User: The target is a STAS domain-containing protein from Algiphilus sp.

Target sequence: MPVESDVTSASITLPADLHMGGIDSLRQTLVAHVEEQGPLTLDGGAVDRVSTAGLQLLVVFFRDRMLVERSTQWTRISDPLRDAVHWLGLADHLALSSHSPLPQS

Starting nanobody, numbered sequentially along the chain: QVQLQESGGGLVQAGGSLRLSCAASEHLDDTDPTGWFRQAPGKEREFVAAILLLGGRTYYADSVKGRFTISRDNAKRTQYLQMSSLKPEDTAVYYCAATEIGGGGGGLGDGKYWGQGTQVTVSS

Predicted complex (target, then binder):
């Protein structure tokens, strides 16, 4: 094979349901990507239902990625996801402080 | 209040080996991800190795892959960094680190607990 795959940012699209029905699938997806060496983007635009357990799983993912110093960034954040993150005080843990309700950054 | 204690540093010739140890001084939730960092004179602290929480996997900086091995002894609540094929470039203060679930923001250092450090010096 003369060409290795071109390295681009990998992307994860979060499912609509980060509640009981989607947690196992989310965990498996996150485990598969935690060691991704290139930049990683998360698309949270479809997220409709969020539980504390789903958010904690995302927090653990960001902490692992932060410890190994790999870039993880959001492309889209749905209103339900943004509200849940803000309500539970997890914005800093999920690299979402720049998406605060206030216009200041 | 959790304290981390590193030990095992010292002076070693290039090509040599050392094993560093890190123990918690009191109860720490052992499910938190833990790792080793180092800081060479005049440089920022940099990542070396970690045992990750998701999947329970080990991860290494490219500069140490194949030469360093991180491990954990759950019965002793101690983790180790086995360093082999040491180079003068590995000279640094080595710090054990842990992160807390719910700790600080996305900035490095804000959400980590650090030990006092142990000096490793590799002579050429």
């Amino acid at each position: 094979m003369p060409v290795e795959s071109d390295v681009t940012s990998a992307s994860i699209t979060l499912p609509a349901d980060l509640h009981m029905g989607g947690i196992d699938s989310l965990r498996q997806t996150l485990v598969a990507h935690v060691e991704e060496q290139g930049p990683l983007t998360l698309d949270g635009g479809a997220v409709d239902r969020v539980s504390t357990a789903g958010l904690q799983l995302l927090v653990v993912f960001f902490r692992d990625r932060m410890l190994v110093e790999r870039s993880t960034q959001w492309t889209r954040i749905s209103d339900p996801l943004r509200d849940a993150v803000h309500w539970l005080g997890l914005a800093d843990h999920l690299a979402l402080s720049s998406h605060s309700p206030l216009p200041q950054s | 209040q959790v304290q981390l204690q590193e030990s095992g540093g010292g002076l070693v010739q290039a090509g040599g080996s050392l094993r560093l140890s890190c123990a918690a001084s009191e109860h720490l939730d052992d499910t938190d991800p833990t790792g080793w960092f180092r800081q060479a004179p005049g440089k920022e602290r940099e990542f070396v190795a970690a045992i990750l929480l998701l999947g329970g996997r080990t991860y290494y900086a490219d500069s140490v892959k194949g030469r360093f091995t991180i491990s954990r002894d759950n019965a002793k609540r101690t983790q180790y960094l086995q360093m082999s094929s040491l180079k003068p470039e590995d000279t640094a203060v080595y710090y054990c680190a842990a992160t807390e679930i719910g700790g600080g923001g996305g900035g490095l250092g804000d959400g980590k607990y650090w030990g006092q450090g142990t000096q490793v010096t590799v002579s050429s």

All structures and outcomes here are computed predictions, not experimental measurements.

What does G106Y do in the binder's CDR3?

Reply: Predicted binding is unchanged. Gly106 only grazes the target's Met66 and Asp92, and tyrosine finds no lasting partner. Elsewhere, the binder's Thr99 and Glu100 lose hydrogen bonds to target Arg63, while Thr99 and Ile101 gain packing. The starting design remains the parent sequence.

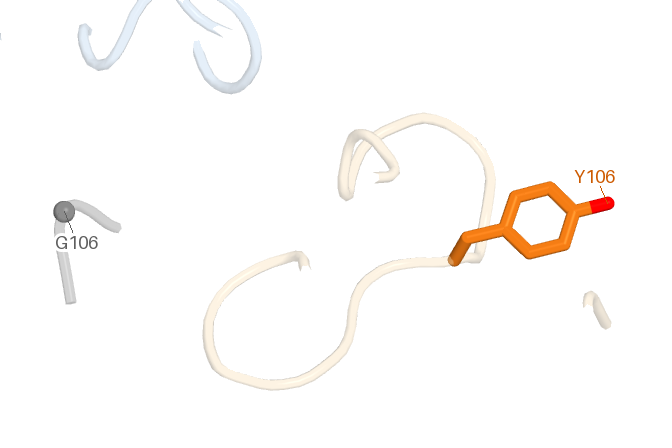
G106Y with the old binder overlaid on the new pose, in the close-up colours of gray for old, orange for new and blue for target residues, none of which is near enough to draw. Each close-up shows one of several predicted models, with close polar atoms joined by dashes; a bond that most other predictions lack is treated as absent in the text.

User: And G105A, next door?

Reply: The mutant scores about the same and is not kept. Glycine brushes the target's Asp92, while alanine has no consistent contact, suggesting that this stretch of loop contributes little.

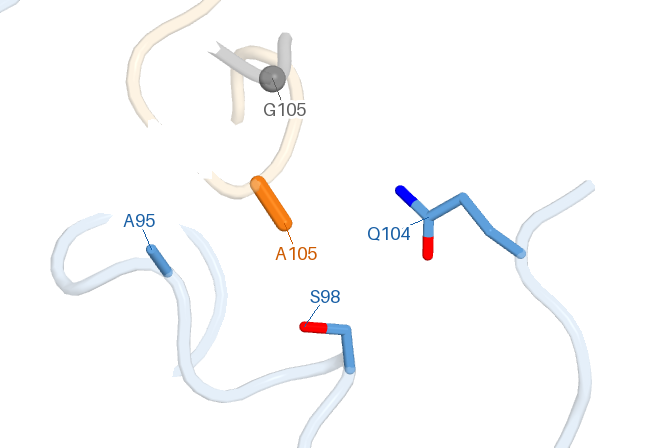
G105A with the old binder overlaid, near target Ala95, Ser98 and Gln104.

User: What about D32Y in CDR1?

Reply: The modelled interaction gets stronger, so this becomes the parent sequence. Aspartate's salt bridge to the target's Arg63 gives way to a light touch from tyrosine, and the binder's Thr31 gains a backbone hydrogen bond to that arginine. Thr99 loses its bonds to it. CDR1 may accommodate Arg63 better this way, though the contacts don't fully explain the gain.

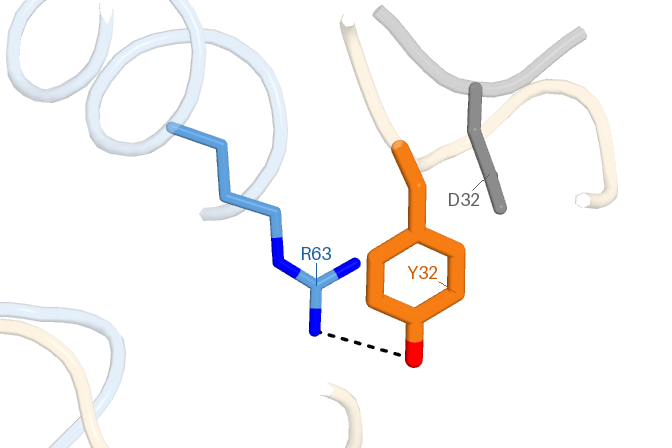
D32Y beside target Arg63.

User: How does D29F fare in the same loop?

Reply: It is predicted to destabilize the complex and is dropped. Neither side chain holds a contact with the target, yet the binder shifts, and its framework residues Phe37 and Phe47 leave target Glu69 and Val68. The effect is probably indirect, perhaps through the shape of CDR1.

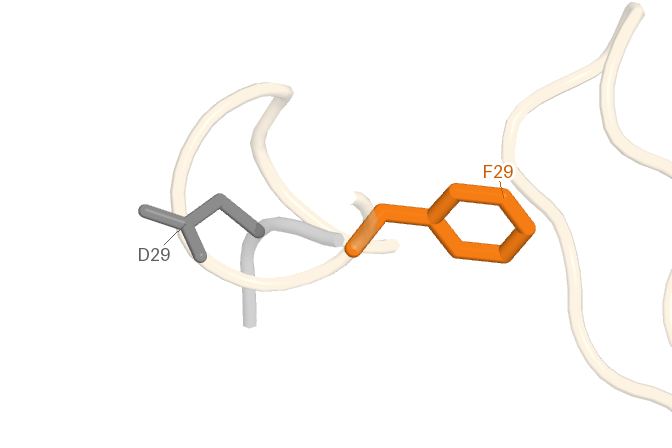
D29F, with no target residue close enough to show.

User: What happens with K112F in CDR3?

Reply: Predicted binding is improved, and Phe112 joins Tyr32 in the parent sequence. Lysine lies against the target's Leu67 alone, whereas phenylalanine covers Met66 too. An aromatic ring likely suits these two nonpolar helix residues better than a flexible, charged chain.

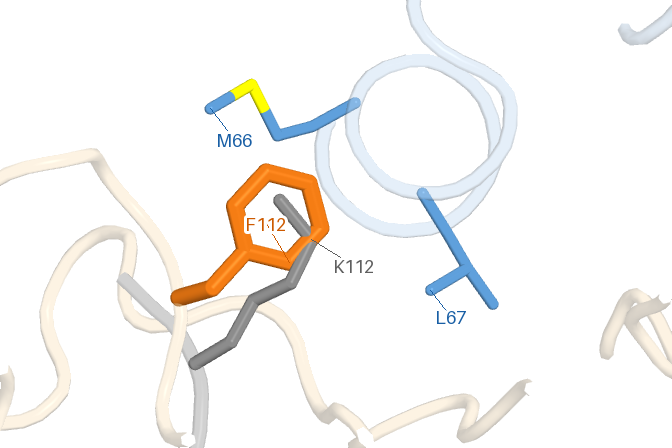
K112F with target Met66 and Leu67.

User: And L52P in CDR2?

Reply: This mutant is far inferior by the score and is discarded. Leu52 rests against the target's Val34 and Asp64, but with proline the binder has no reliable predicted placement. Proline restricts the backbone and may distort the loop from which the binder's Leu53 and Leu54 hydrogen-bond to Asp64.

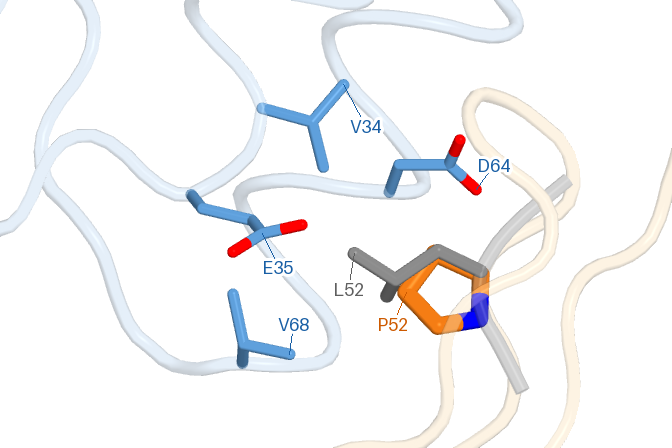
L52P with target Val34, Glu35, Asp64 and Val68.

User: What does L52Q do there?

Reply: The modelled interaction gets weaker, so leucine stays. Glutamine still reaches the target's Val34 and Asp64, but the binder's Leu54 loses target Leu30, and its Tyr59 loses a hydrogen bond to target Arg70. A polar amide is probably a poorer neighbour for valine than leucine is.

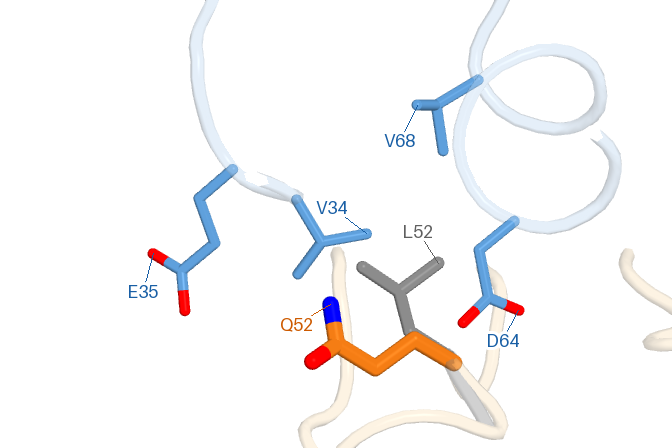
L52Q with target Val34, Glu35, Asp64 and Val68.

User: What about Y59V, further along CDR2?

Reply: The score hardly moves, and the parent sequence keeps tyrosine. Valine preserves the packing against the target's Val68 but cannot hydrogen-bond to Arg70, so that bond appears dispensable.

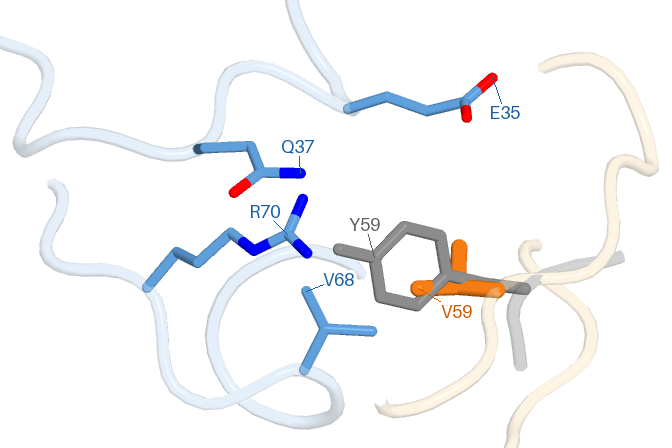
Y59V with target Glu35, Gln37, Val68 and Arg70.

User: How does T31I in CDR1 turn out?

Reply: Predicted binding is reduced, and the mutation is rejected. Thr31 sits against the target's Val60 and hydrogen-bonds to Arg63 through both backbone and side chain. Isoleucine holds none of these contacts, the binder moves, and its Tyr32 and Pro33 also lose Arg63. Threonine's hydroxyl and compact size may both help seat the loop.

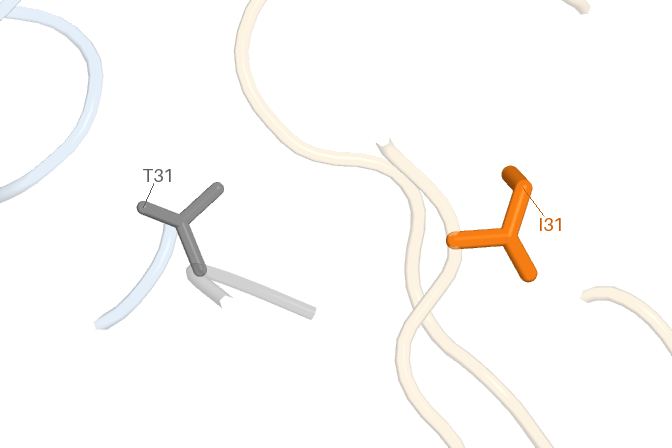
T31I with the old binder overlaid and no target residue in drawing range.

User: What if Y32A/L54D/R57I are made together?

Reply: The modelled interaction gets much weaker, and none is carried forward. No dependable pose emerges. In the parent sequence, Tyr32 packs and hydrogen-bonds with target Arg63, Arg57 forms a salt bridge with target Glu35, and Leu54 nestles among target Leu30, Val31, Val34, Val60 and Phe61. A charged aspartate in that hydrophobic patch is plausibly costly, but the three effects cannot be separated.

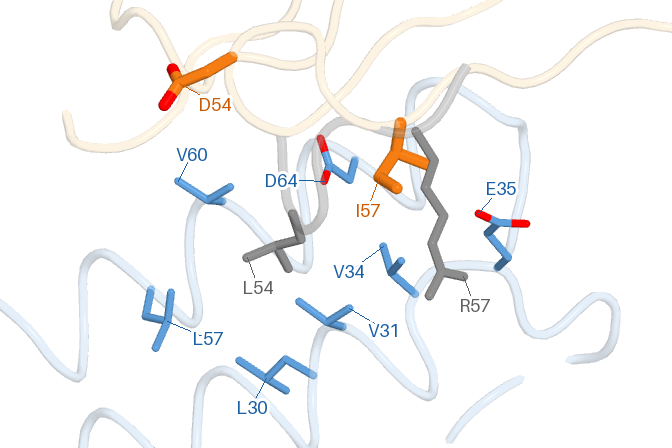
L54D and R57I laid onto the earlier pose, with target Leu30, Val31, Val34, Glu35, Leu57, Val60 and Asp64.

User: And T99V in CDR3?

Reply: It is predicted to stabilize the complex and enters the parent sequence. Valine touches the same target residues as threonine: Arg63, Met66 and Leu67. Swapping a hydroxyl for a methyl keeps the shape and probably suits this largely nonpolar spot better. The binder's Glu100 also gains backbone hydrogen bonds to target Arg63 and His93.

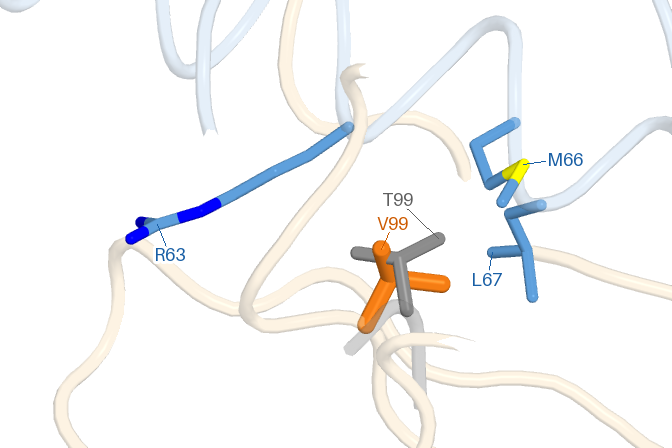
T99V with target Arg63, Met66 and Leu67.

User: Back in CDR1, what does T31S do?

Reply: The mutant is inferior by the score, so threonine remains. Serine only skims the target's Arg63, without threonine's hydrogen bonds or Val60 packing, and the binder's Glu100 loses its new backbone bonds. With isoleucine also unfavourable, this position seems to need both the hydroxyl and the methyl.

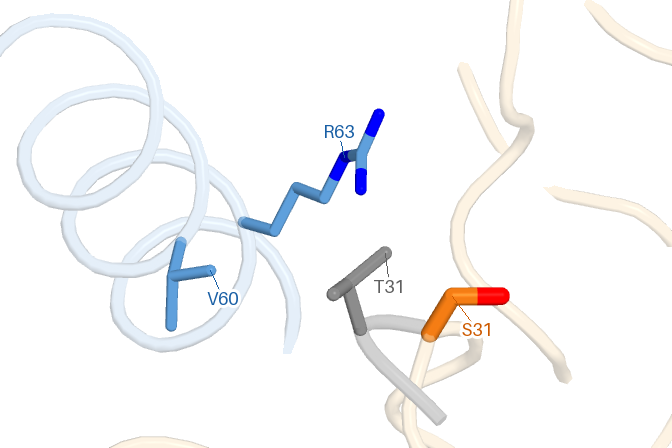
T31S with target Val60 and Arg63.

User: What comes of T34L/Y59K/G102V, across all three CDRs?

Reply: Predicted binding is improved, and all three pass into the parent sequence. Leu34, like threonine before it, only grazes the target's Leu67. Lys59 keeps the contact with target Val68 but replaces the hydrogen bond to Arg70 with a nearby like charge. Where glycine made only glancing contacts, Val102 packs against target Phe62, Met66, His93 and Ala95 and forms a backbone-to-backbone hydrogen bond with Asp92. Filling that site is a plausible source of the gain, but no mutant isolates it.

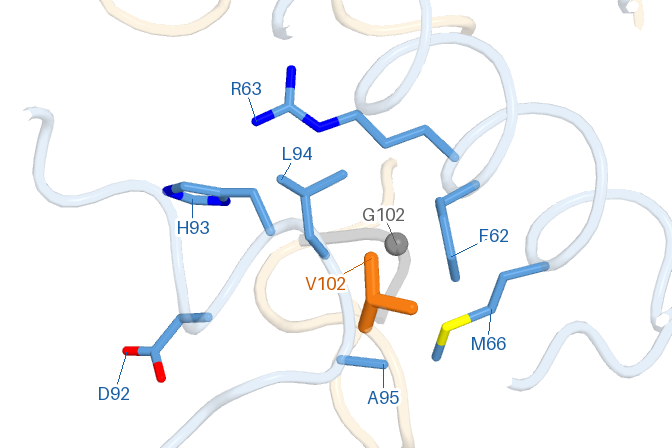
G102V with target Phe62, Arg63, Met66, Asp92, His93, Leu94 and Ala95.

User: What about G106Q in CDR3?

Reply: Predicted binding stays level, and glycine is retained. Neither residue engages the target consistently. Together with the tyrosine mutant, this suggests that position 106 tolerates larger side chains without using them.

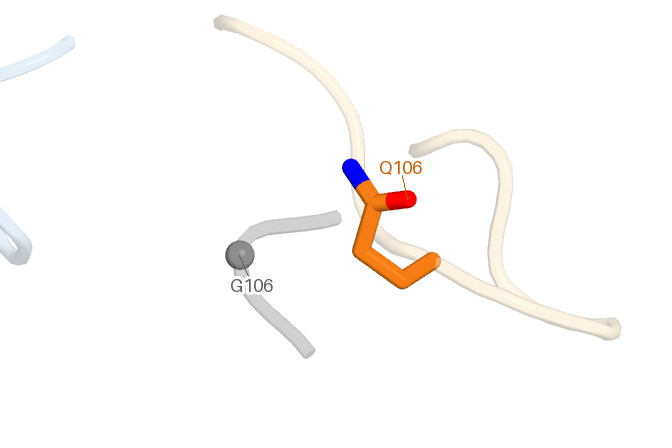
G106Q with the old binder overlaid and no target residue near enough to draw.

User: And A97P, at the base of CDR3?

Reply: It is predicted to destabilize the complex severely and is set aside. Alanine has only a faint contact with the target's Leu67, and proline has no steady one. The pose changes, and the binder's Val102 loses target Phe62, Met66 and its bond to Asp92. Proline lacks a backbone NH and may disrupt the strand that positions CDR3.

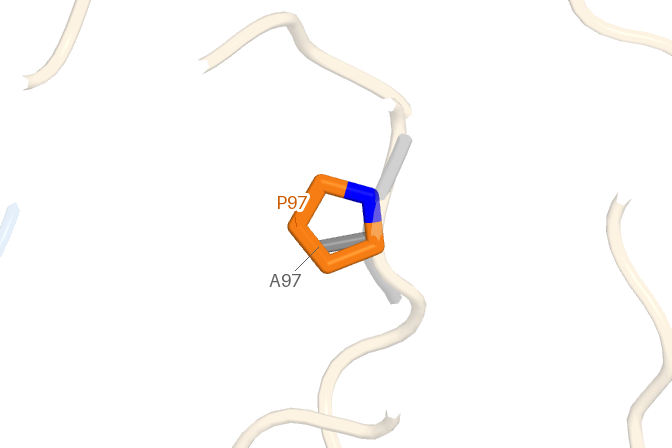
A97P, with no target residue close enough to show.

User: How does A50F in CDR2 fare?

Reply: The modelled interaction gets far weaker, so alanine stays. Phenylalanine adds target Val68 to alanine's contact with Leu67, but the binder's Phe47 loses Val68, its Leu52 loses target Val34, and its Pro33 loses target Asp64. The ring probably crowds a space suited to a methyl group.

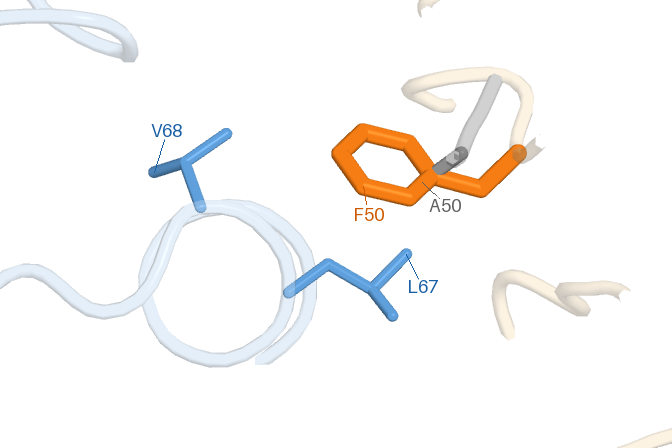
A50F with target Leu67 and Val68.

User: Which design is best overall, and what does this target want from a binder?

Reply: The best carries D32Y/T34L/Y59K/T99V/G102V/K112F. It is far superior to the start by the score, and its interface is predicted with confidence.

Final sequence: QVQLQESGGGLVQAGGSLRLSCAASEHLDDTYPLGWFRQAPGKEREFVAAILLLGGRTKYADSVKGRFTISRDNAKRTQYLQMSSLKPEDTAVYYCAAVEIVGGGGGLGDGFYWGQGTQVTVSS

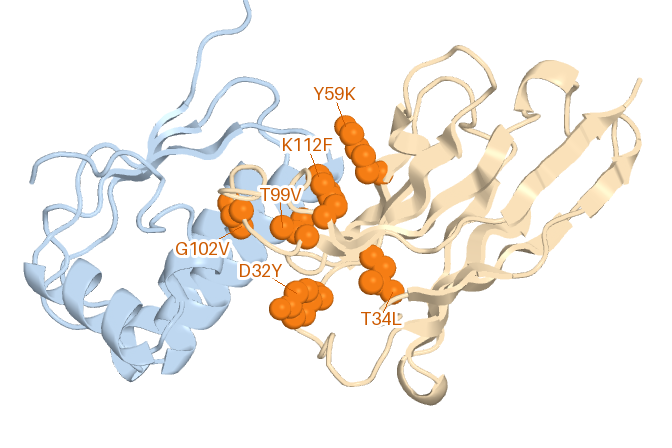
The final complex, with the target pale blue, the binder pale orange and the changed side chains as orange spheres.

The predictions favor nonpolar coverage of the target helix bearing Met66 and Leu67, with valine at binder position 99, phenylalanine at 112 and a small alanine at 50. Val102 extends that coverage toward target Phe62 and His93, though its benefit is seen only in combination. Around target Arg63, they favor threonine at binder position 31 and tyrosine over aspartate at 32.

In CDR2, the favored design keeps Leu52 and Leu54 on the hydrophobic patch around target Val34, backbone hydrogen bonds to target Asp64, and Arg57 paired with target Glu35. Binder positions 59, 105 and 106 appear tolerant. The predictions argue against proline at 52 or 97, glutamine at 52, phenylalanine at 29 or 50, serine or isoleucine at 31, and the combination Y32A/L54D/R57I.